# Substitutions in a nanobody against UPF0102 protein EPN37_09795

The target is UPF0102 protein EPN37_09795 from a Chitinophagaceae bacterium.

Target sequence: MARHNDIGKVGEEIAAKHLQDKGFKILSRNWRIEKWEVDIIAEDNEERIFVEVKTRFSEDYGNPADAVTKKKQRYLISAANLYANQNNYEGKMRFDVVCVYLEKGKKAIVEHIEEAFY

Starting nanobody, numbered sequentially: QVQLQESGGGLVQAGGSLRLSCAASGRDSNIFAMGWFRQAPGKEREFVAAIILDYEITYDADSVKGRFAISRDNAKNTVYLQMNSLKPEDTAVYYCAAGQGGSSLGFGRGLDYWGQGTQVTVSS

This is the structural model for those sequences.
């Protein structure tokens, strides 16, 4: 039970490390206000980047890495606007997806989709 | 309580190799992950590599990717860091760390166990 939750947290940690390695500044992780959640909020130069992390574990053979649904896209855009309003941010906003693929006995694989939607 | 003991540090020429070991002792069967961090003089401690023990899933920092490899002993709570193609910029004190279930390396909470550190010095 607890170990399944731990695997999800591993995926988010790996995504954060990936972003830091690319030179992104991590501003917030697991940002939450009321019902709104964003996995990672980062900054690169003049952009505020809102990141959705998707984690796949090897037991899910045959399942495709899913695109973020239109419903989830609208949700994330709304959360970003709330964040911007509360932080008086008026700069450019960008939405990225980081897919983390985990397999027992293997090195984790990260796929970073920049500007995944708008 | 868990105690972590690093070994294998030392002085090595650039281009050389070292293998660090970290043995976990004490009565705590809940160690979920172990990893390595390093701190060079005047710099903040940085992540090097991690392994999720039961799954043997690994991840390493871009700065050491392709040169360092983390692994574990199949029968023990012992992890290794194989360090190849060493560069002077790898000079640092290397710390082993361990996290219990519900934690991840880099969050801070749940990384309650740290070793004393082992010095690695890479000469040019």
């Amino acid at each position: 039970m607890a170990r399944h939750n731990d695997i999800g947290k591993v995926g988010e940690e790996i995504a954060a490390k990936h972003l830091q390695d690319k030179g992104f500044k991590i501003l917030s992780r697991n940002w939450r206000i009321e019902k709104w959640e964003v996995d990672i909020i980062a900054e690169d130069n003049e952009e505020r980047i809102f990141v959705e992390v998707k984690t796949r574990f090897s037991e899910d053979y045959g399942n495709p890495a899913d695109a973020v649904t239109k419903k989830k896209q609208r949700y994330l855009i709304s959360a970003a606007n709330l964040y911007a309003n509360q932080n008086n941010y008026e700069g450019k906003m960008r939405f990225d997806v980081v897919c983390v693929y985990l397999e027992k006995g293997k090195k984790a694989i990260v796929e970073h989709i920049e500007e995944a939607f708008y | 309580q868990v105690q972590l003991q690093e070994s294998g540090g030392g002085l090595v020429q650039a281009g050389g190799s070292l293998r660090l070991s970290c043995a976990a002792s004490g009565r705590d069967s809940n160690i979920f992950a172990m990893g390595w961090f390093r701190q060079a003089p005047g710099k903040e401690r940085e992540f090097v590599a991690a392994i999720i023990l039961d799954y043997e899933i690994t991840y390493d920092a871009d700065s050491v990717k392709g040169r360092f490899a983390i692994s574990r002993d199949n029968a023990k709570n012992t992890v290794y860091l194989q360090m190849n193609s060493l560069k002077p910029e790898d000079t640092a004190v290397y710390y082993c760390a361990a996290g219990q279930g519900g934690s991840s390396l880099g969050f801070g909470r749940g990384l309650d166990y740290w070793g004393q550190g082992t010095q690695v010095t890479v000469s040019s």

Every structure and outcome here is a prediction, and none rests on a binding measurement.

## Candidate 1

What does S104L in the binder's CDR3 do?

Result: Predicted affinity decreases sharply. Ser104 only grazes target Glu13, and the leucine variant cannot be placed reliably, so the contacts leave the loss unexplained.

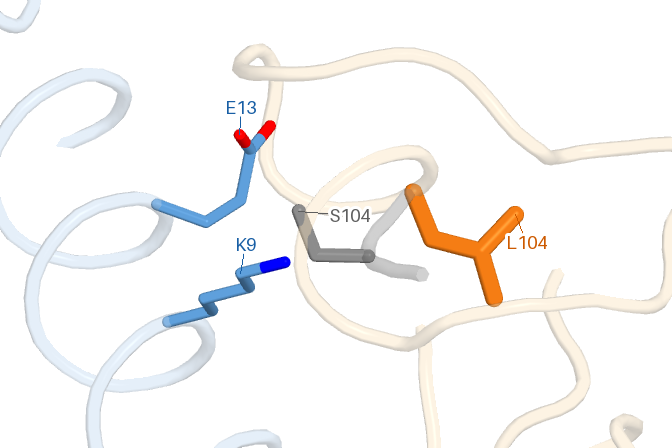
S104L overlaid on the earlier pose near target Lys9 and Glu13, with the old side chain gray, the new one orange and target residues blue. Only one of the repeated predictions is pictured each time, with dashes for its possible hydrogen bonds; the text goes by what most predictions agree on, which may be fewer bonds.

## Candidate 2

How does Y55F+I57S+T58S+F107I fare?

Result: It is predicted to be very harmful, and no dependable pose emerges. In the starting CDR2, Tyr55 rests against target Ile7 and Phe57, Ile57 against target Phe57 and Leu102, and Thr58 pairs backbones with target Lys106 and Ala108. CDR3's Phe107 makes only slight contact. Serine at 57 may weaken the hydrophobic packing, but no substitution is isolated.

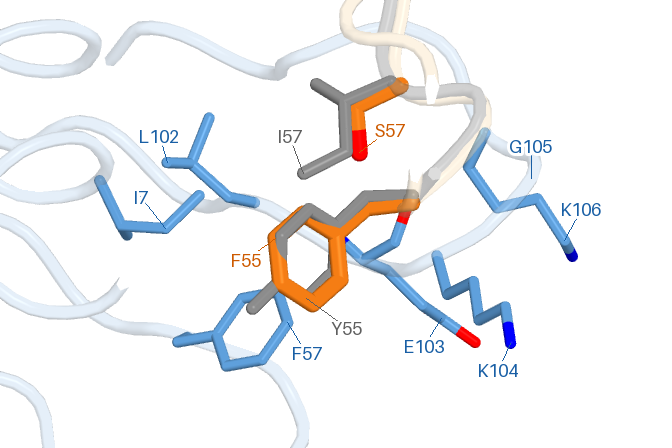
Y55F and I57S overlaid on the earlier pose near target Ile7, Phe57 and Leu102.

## Candidate 3

What follows from S29K+T58V+L105K+F107Y, spanning all three CDRs?

Result: The set is expected to reduce affinity greatly. Beforehand, Ser29 has no lasting contact, Leu105 and Phe107 skim target Glu13, and Thr58 bonds through its backbone. The variant has no trustworthy placement, so the cause stays open.

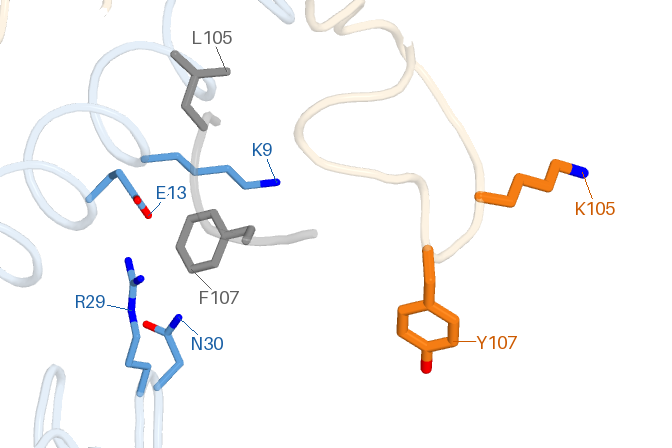
F107Y and L105K overlaid on the earlier pose near target Glu13 and Arg29.

## Candidate 4

What does I52Y+Y55L+E56D+G101K do?

Result: Predicted affinity increases, and this becomes the working design. In CDR2, Ile52 touches only target Val10, whereas the larger Tyr52 also covers Glu13 and Ile14 on the same helix. Leu55 exchanges target Ile7 for Lys104 while keeping Phe57 and the backbone bond to Gly105. Asp56 remains peripheral.

In CDR3, Lys101 forms a salt bridge with target Asp6. Binder Tyr59 gains a hydrogen bond to target Asp21, although binder Asp54 now lies near the like-charged Asp6. Broader helix coverage and charge pairing plausibly help, but the credit belongs to the set.

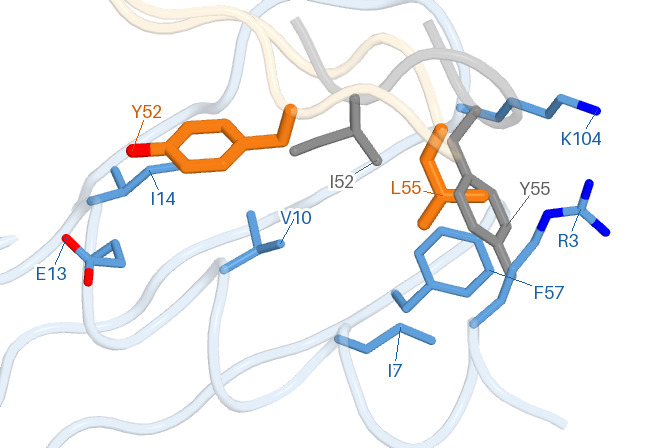
Y55L and I52Y with target Val10, Glu13, Ile14, Phe57 and Lys104.

## Candidate 5

How does S104L behave in this new background?

Result: It is predicted to be harmful. Binder Ser104 now hydrogen-bonds to target Glu13 and Arg29, which leucine merely brushes. Binder Tyr52 and Leu105 gain bonds to Glu13, apparently without compensating. A small polar residue may suit these charged neighbours better.

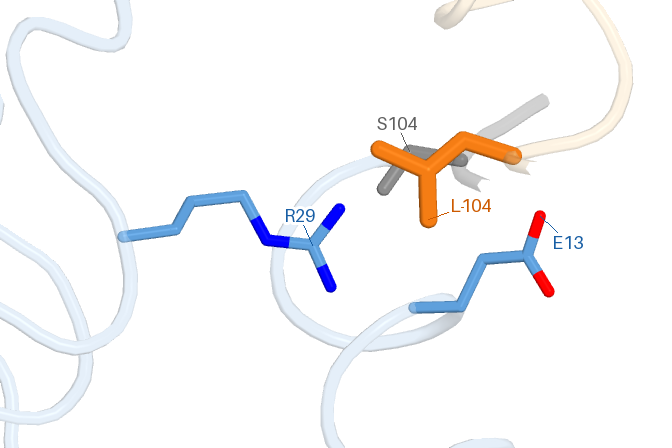
S104L with target Glu13 and Arg29.

## Candidate 6

What happens with G106S in CDR3?

Result: Predicted affinity decreases steeply, with no reliable pose. Gly106 has no steady contact to lose, so the loop may need glycine's flexibility or small size.

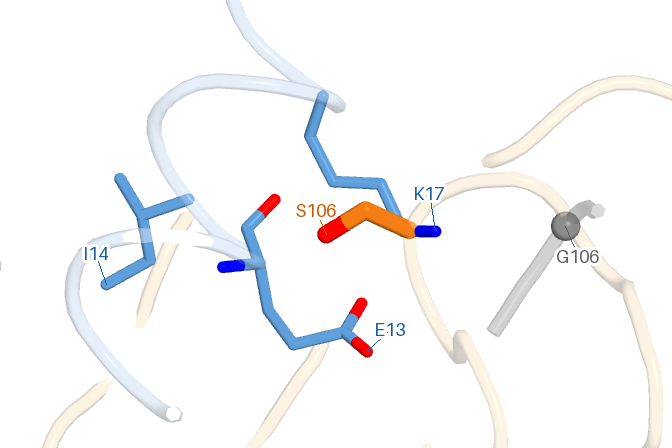
G106S overlaid on the earlier pose near target Glu13, Ile14 and Lys17.

## Candidate 7

What about the neighbouring substitution, L105A?

Result: It is expected to enhance affinity and joins the working design. Leu105's backbone bond to target Lys17 disappears, and Ala105 only grazes target Arg29, but binder Phe107 gains a backbone bond to target Glu13. The smaller side chain may let CDR3 settle better against the helix.

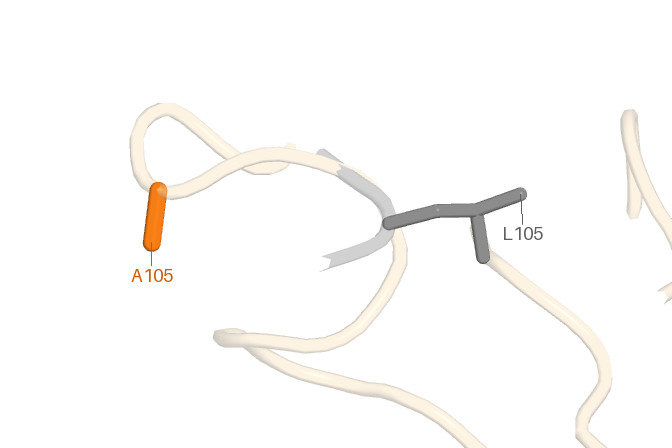
L105A with the old binder overlaid on the new pose and no target residue close enough to draw.

## Candidate 8

How does CDR2 respond to Y52L+L55I+D56N+Y59R?

Result: Predicted affinity decreases greatly. Tyr52 and Tyr59 had covered the target helix from Val10 to Asp21, with Leu55 against target Phe57. The binder now docks differently: Leu52 meets target Ile113, Ile55 and Asn56 lie by Val68, and Arg59 bonds to Glu115. Losing both aromatic rings may undermine the original site, though neither is tested alone.

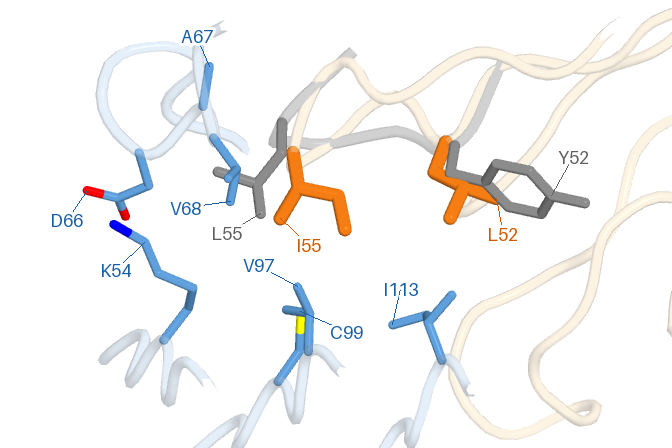
L55I and Y52L near target Val68, Val97 and Ile113, with the old binder overlaid on the new pose.

## Candidate 9

What is the effect of G102L in CDR3?

Result: It is expected to reduce affinity. Neither residue contacts the target steadily, and binder Asp62's added packing against target Asp21 does not explain the decline.

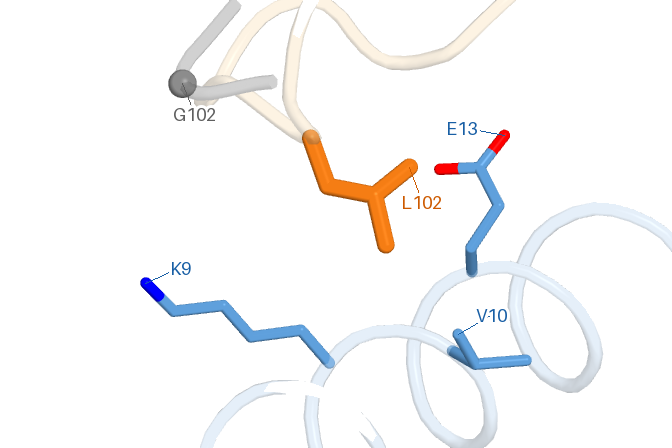
G102L near target Lys9, Val10 and Glu13, with the old binder overlaid on the new pose.

## Candidate 10

How does I31L+L55G+D56E+S104L compare with the working design?

Result: It is predicted to be very harmful and yields no credible pose. Ile31, Asp56 and Ser104 have little or no contact, whereas Leu55 nestles against target Ala2, Phe57 and Lys104. Glycine cannot supply that packing, making it one suspect alongside S104L.

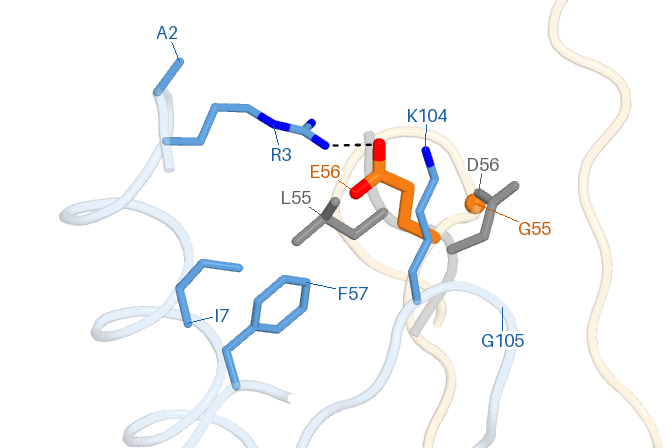
D56E and L55G with target Ala2, Phe57, Lys104 and Gly105.

## Candidate 11

What does F32Y+Y59W+G106S+F107I do?

Result: A large decrease in affinity is predicted. CDR1's Phe32 and CDR3's Phe107 had engaged target Glu13, with Tyr59 further along that helix. The binder relocates, putting Tyr32 on target Tyr118, Trp59 on Ser78, Asn81 and Leu82, and Ser106 on Lys92. G106S, already unfavourable alone, may contribute.

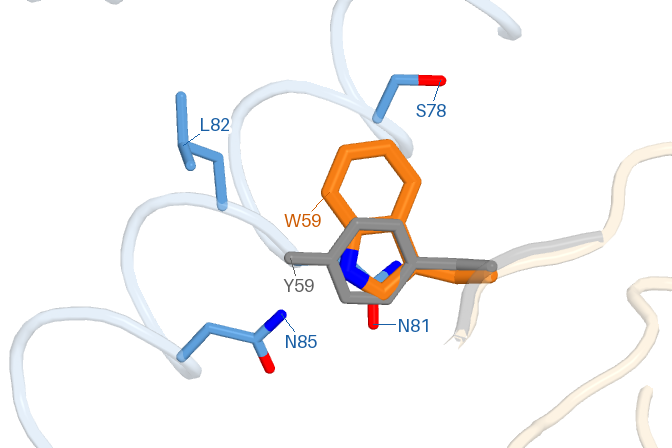
Y59W near target Ser78, Asn81 and Leu82, with the old binder overlaid on the new pose.

## Candidate 12

How does S103L in CDR3 fare?

Result: Predicted affinity decreases sharply. Ser103 has no stable contact, while Leu103 and Ser104 make backbone bonds to target Glu13 in a shifted pose. Binder Phe107 loses its bonds to target Glu13 and Lys17, which probably outweighs the gains.

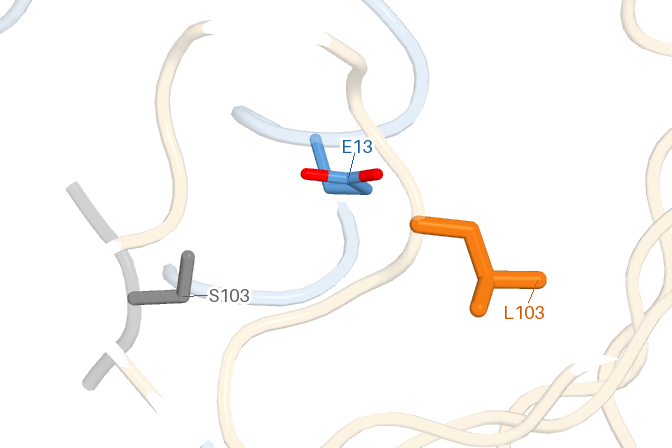
S103L near target Glu13, with the old binder overlaid on the new pose.

## Candidate 13

What happens with F32R in CDR1?

Result: The substitution is predicted to be harmful. Phe32 leans on target Glu13. Arginine forms no salt bridge there and only brushes target Lys9, suggesting that ring packing matters more than a possible charge pair.

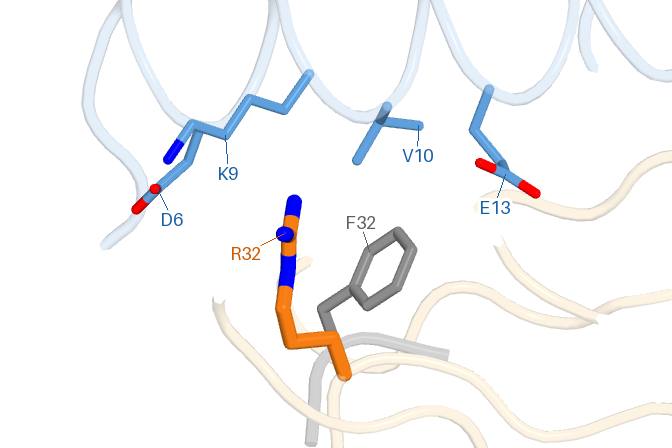
F32R with target Asp6, Lys9, Val10 and Glu13.

## Candidate 14

What follows from D54Y+I57V+Y59L+G106D?

Result: It is expected to reduce affinity greatly. Tyr54 gains packing against target Asp6, and Val57 against Ala108. However, Leu59 keeps only target Ile14 and Lys17, losing His18, Val110 and the hydrogen bond to Asp21. Asp106 grazes target Gln20, and binder Phe107 loses its bond to target Glu13. Positions 59 and 106 are both plausible causes.

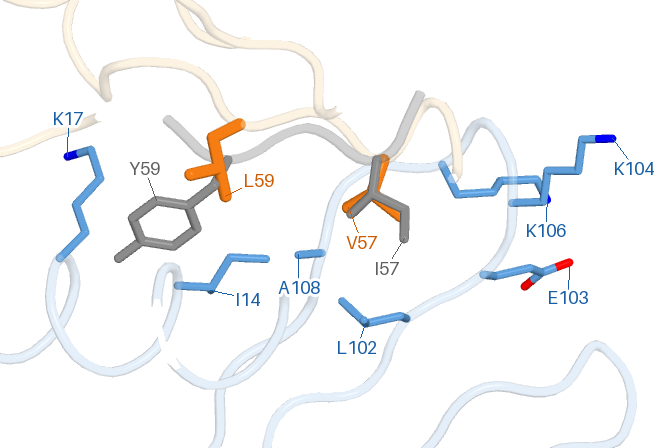
I57V and Y59L with target Ile14, Lys17, Leu102 and Ala108.

## Candidate 15

What does the CDR3 charge reversal R109E do?

Result: It is predicted to be helpful and enters the working design. Arg109 scarcely reaches target Gln20, whereas Glu109 hydrogen-bonds to it and forms salt bridges with target Lys17 and Arg29. An acid appears to complement this basic patch, which would tend to repel arginine.

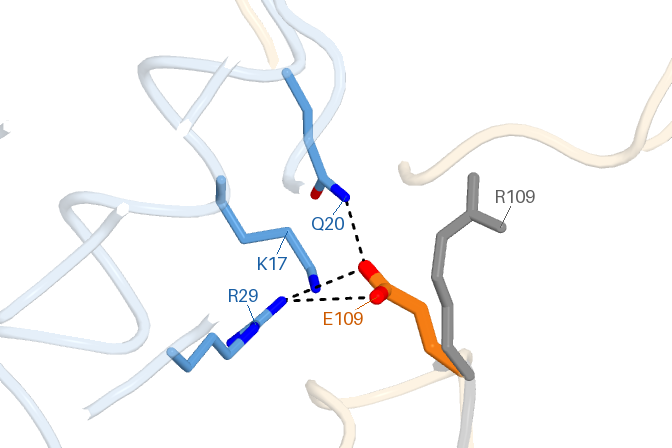
R109E with target Lys17, Gln20 and Arg29.

## Candidate 16

How does nearby F107K fare?

Result: Predicted affinity decreases steeply. Phe107 lies against target Glu13 and makes backbone bonds to Glu13 and Lys17, but lysine holds no lasting contact. Binder Glu109 also loses its links to target Lys17 and Gln20, so the ring may position the surrounding loop.

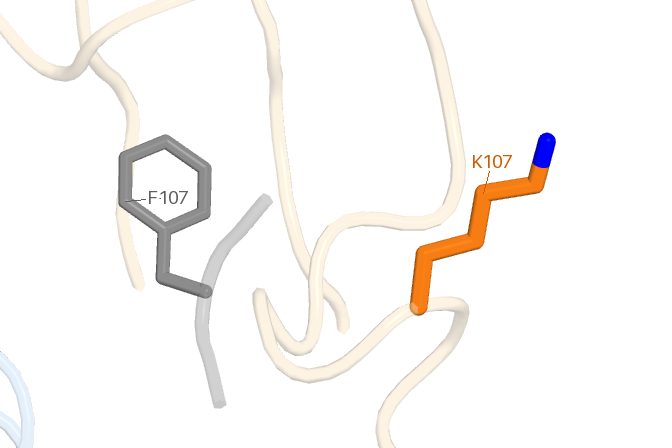
F107K with the old binder overlaid on the new pose and no target residue within drawing range.

## Candidate 17

What is the effect of I57R in CDR2?

Result: It is predicted to be very harmful, leaving no dependable pose. Ile57 fits against target Leu102 and Ala108, a nonpolar spot that probably accommodates a long, charged side chain poorly.

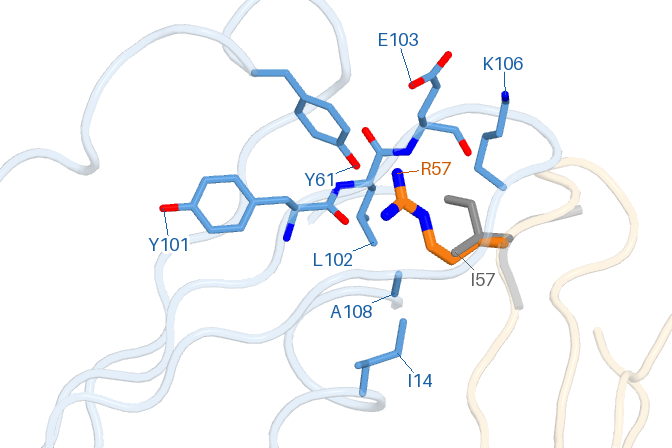
I57R overlaid on the earlier pose near target Ile14, Leu102 and Ala108.

## What the predictions favor

The best design is candidate 15, carrying I52Y+Y55L+E56D+G101K+L105A+R109E, with predicted affinity far above that of the start.

Final sequence: QVQLQESGGGLVQAGGSLRLSCAASGRDSNIFAMGWFRQAPGKEREFVAAIYLDLDITYDADSVKGRFAISRDNAKNTVYLQMNSLKPEDTAVYYCAAGQKGSSAGFGEGLDYWGQGTQVTVSS

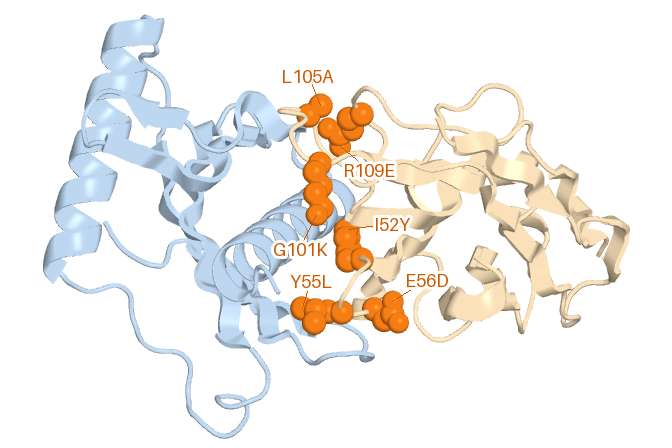
The final complex, with the target pale blue, the binder pale orange and side chains that differ from the start as orange spheres.

The predictions favor a CDR2 that combines packing with backbone pairing. Tyrosines at 52 and 59 cover the target helix, while nonpolar Leu55 and Ile57 meet target Phe57, Leu102 and Ala108. The backbones of Leu55 and Thr58 pair with the target's Gly105–Ala108 loop. From the framework, Phe47 rests on target Lys17 and Asp60 forms a salt bridge with target Lys107.

In CDR3, they favor small residues at 102–106, phenylalanine at 107, and an acid at 109 facing target Lys17 and Arg29. Lys101 is retained, but its salt bridge is not among the final contacts.

They disfavor leucine at binder positions 102–104, replacing Gly106, and positive charges in place of Phe32, Ile57 or Phe107. Every replacement of Thr58 or Tyr59 also fares poorly, although always alongside other substitutions.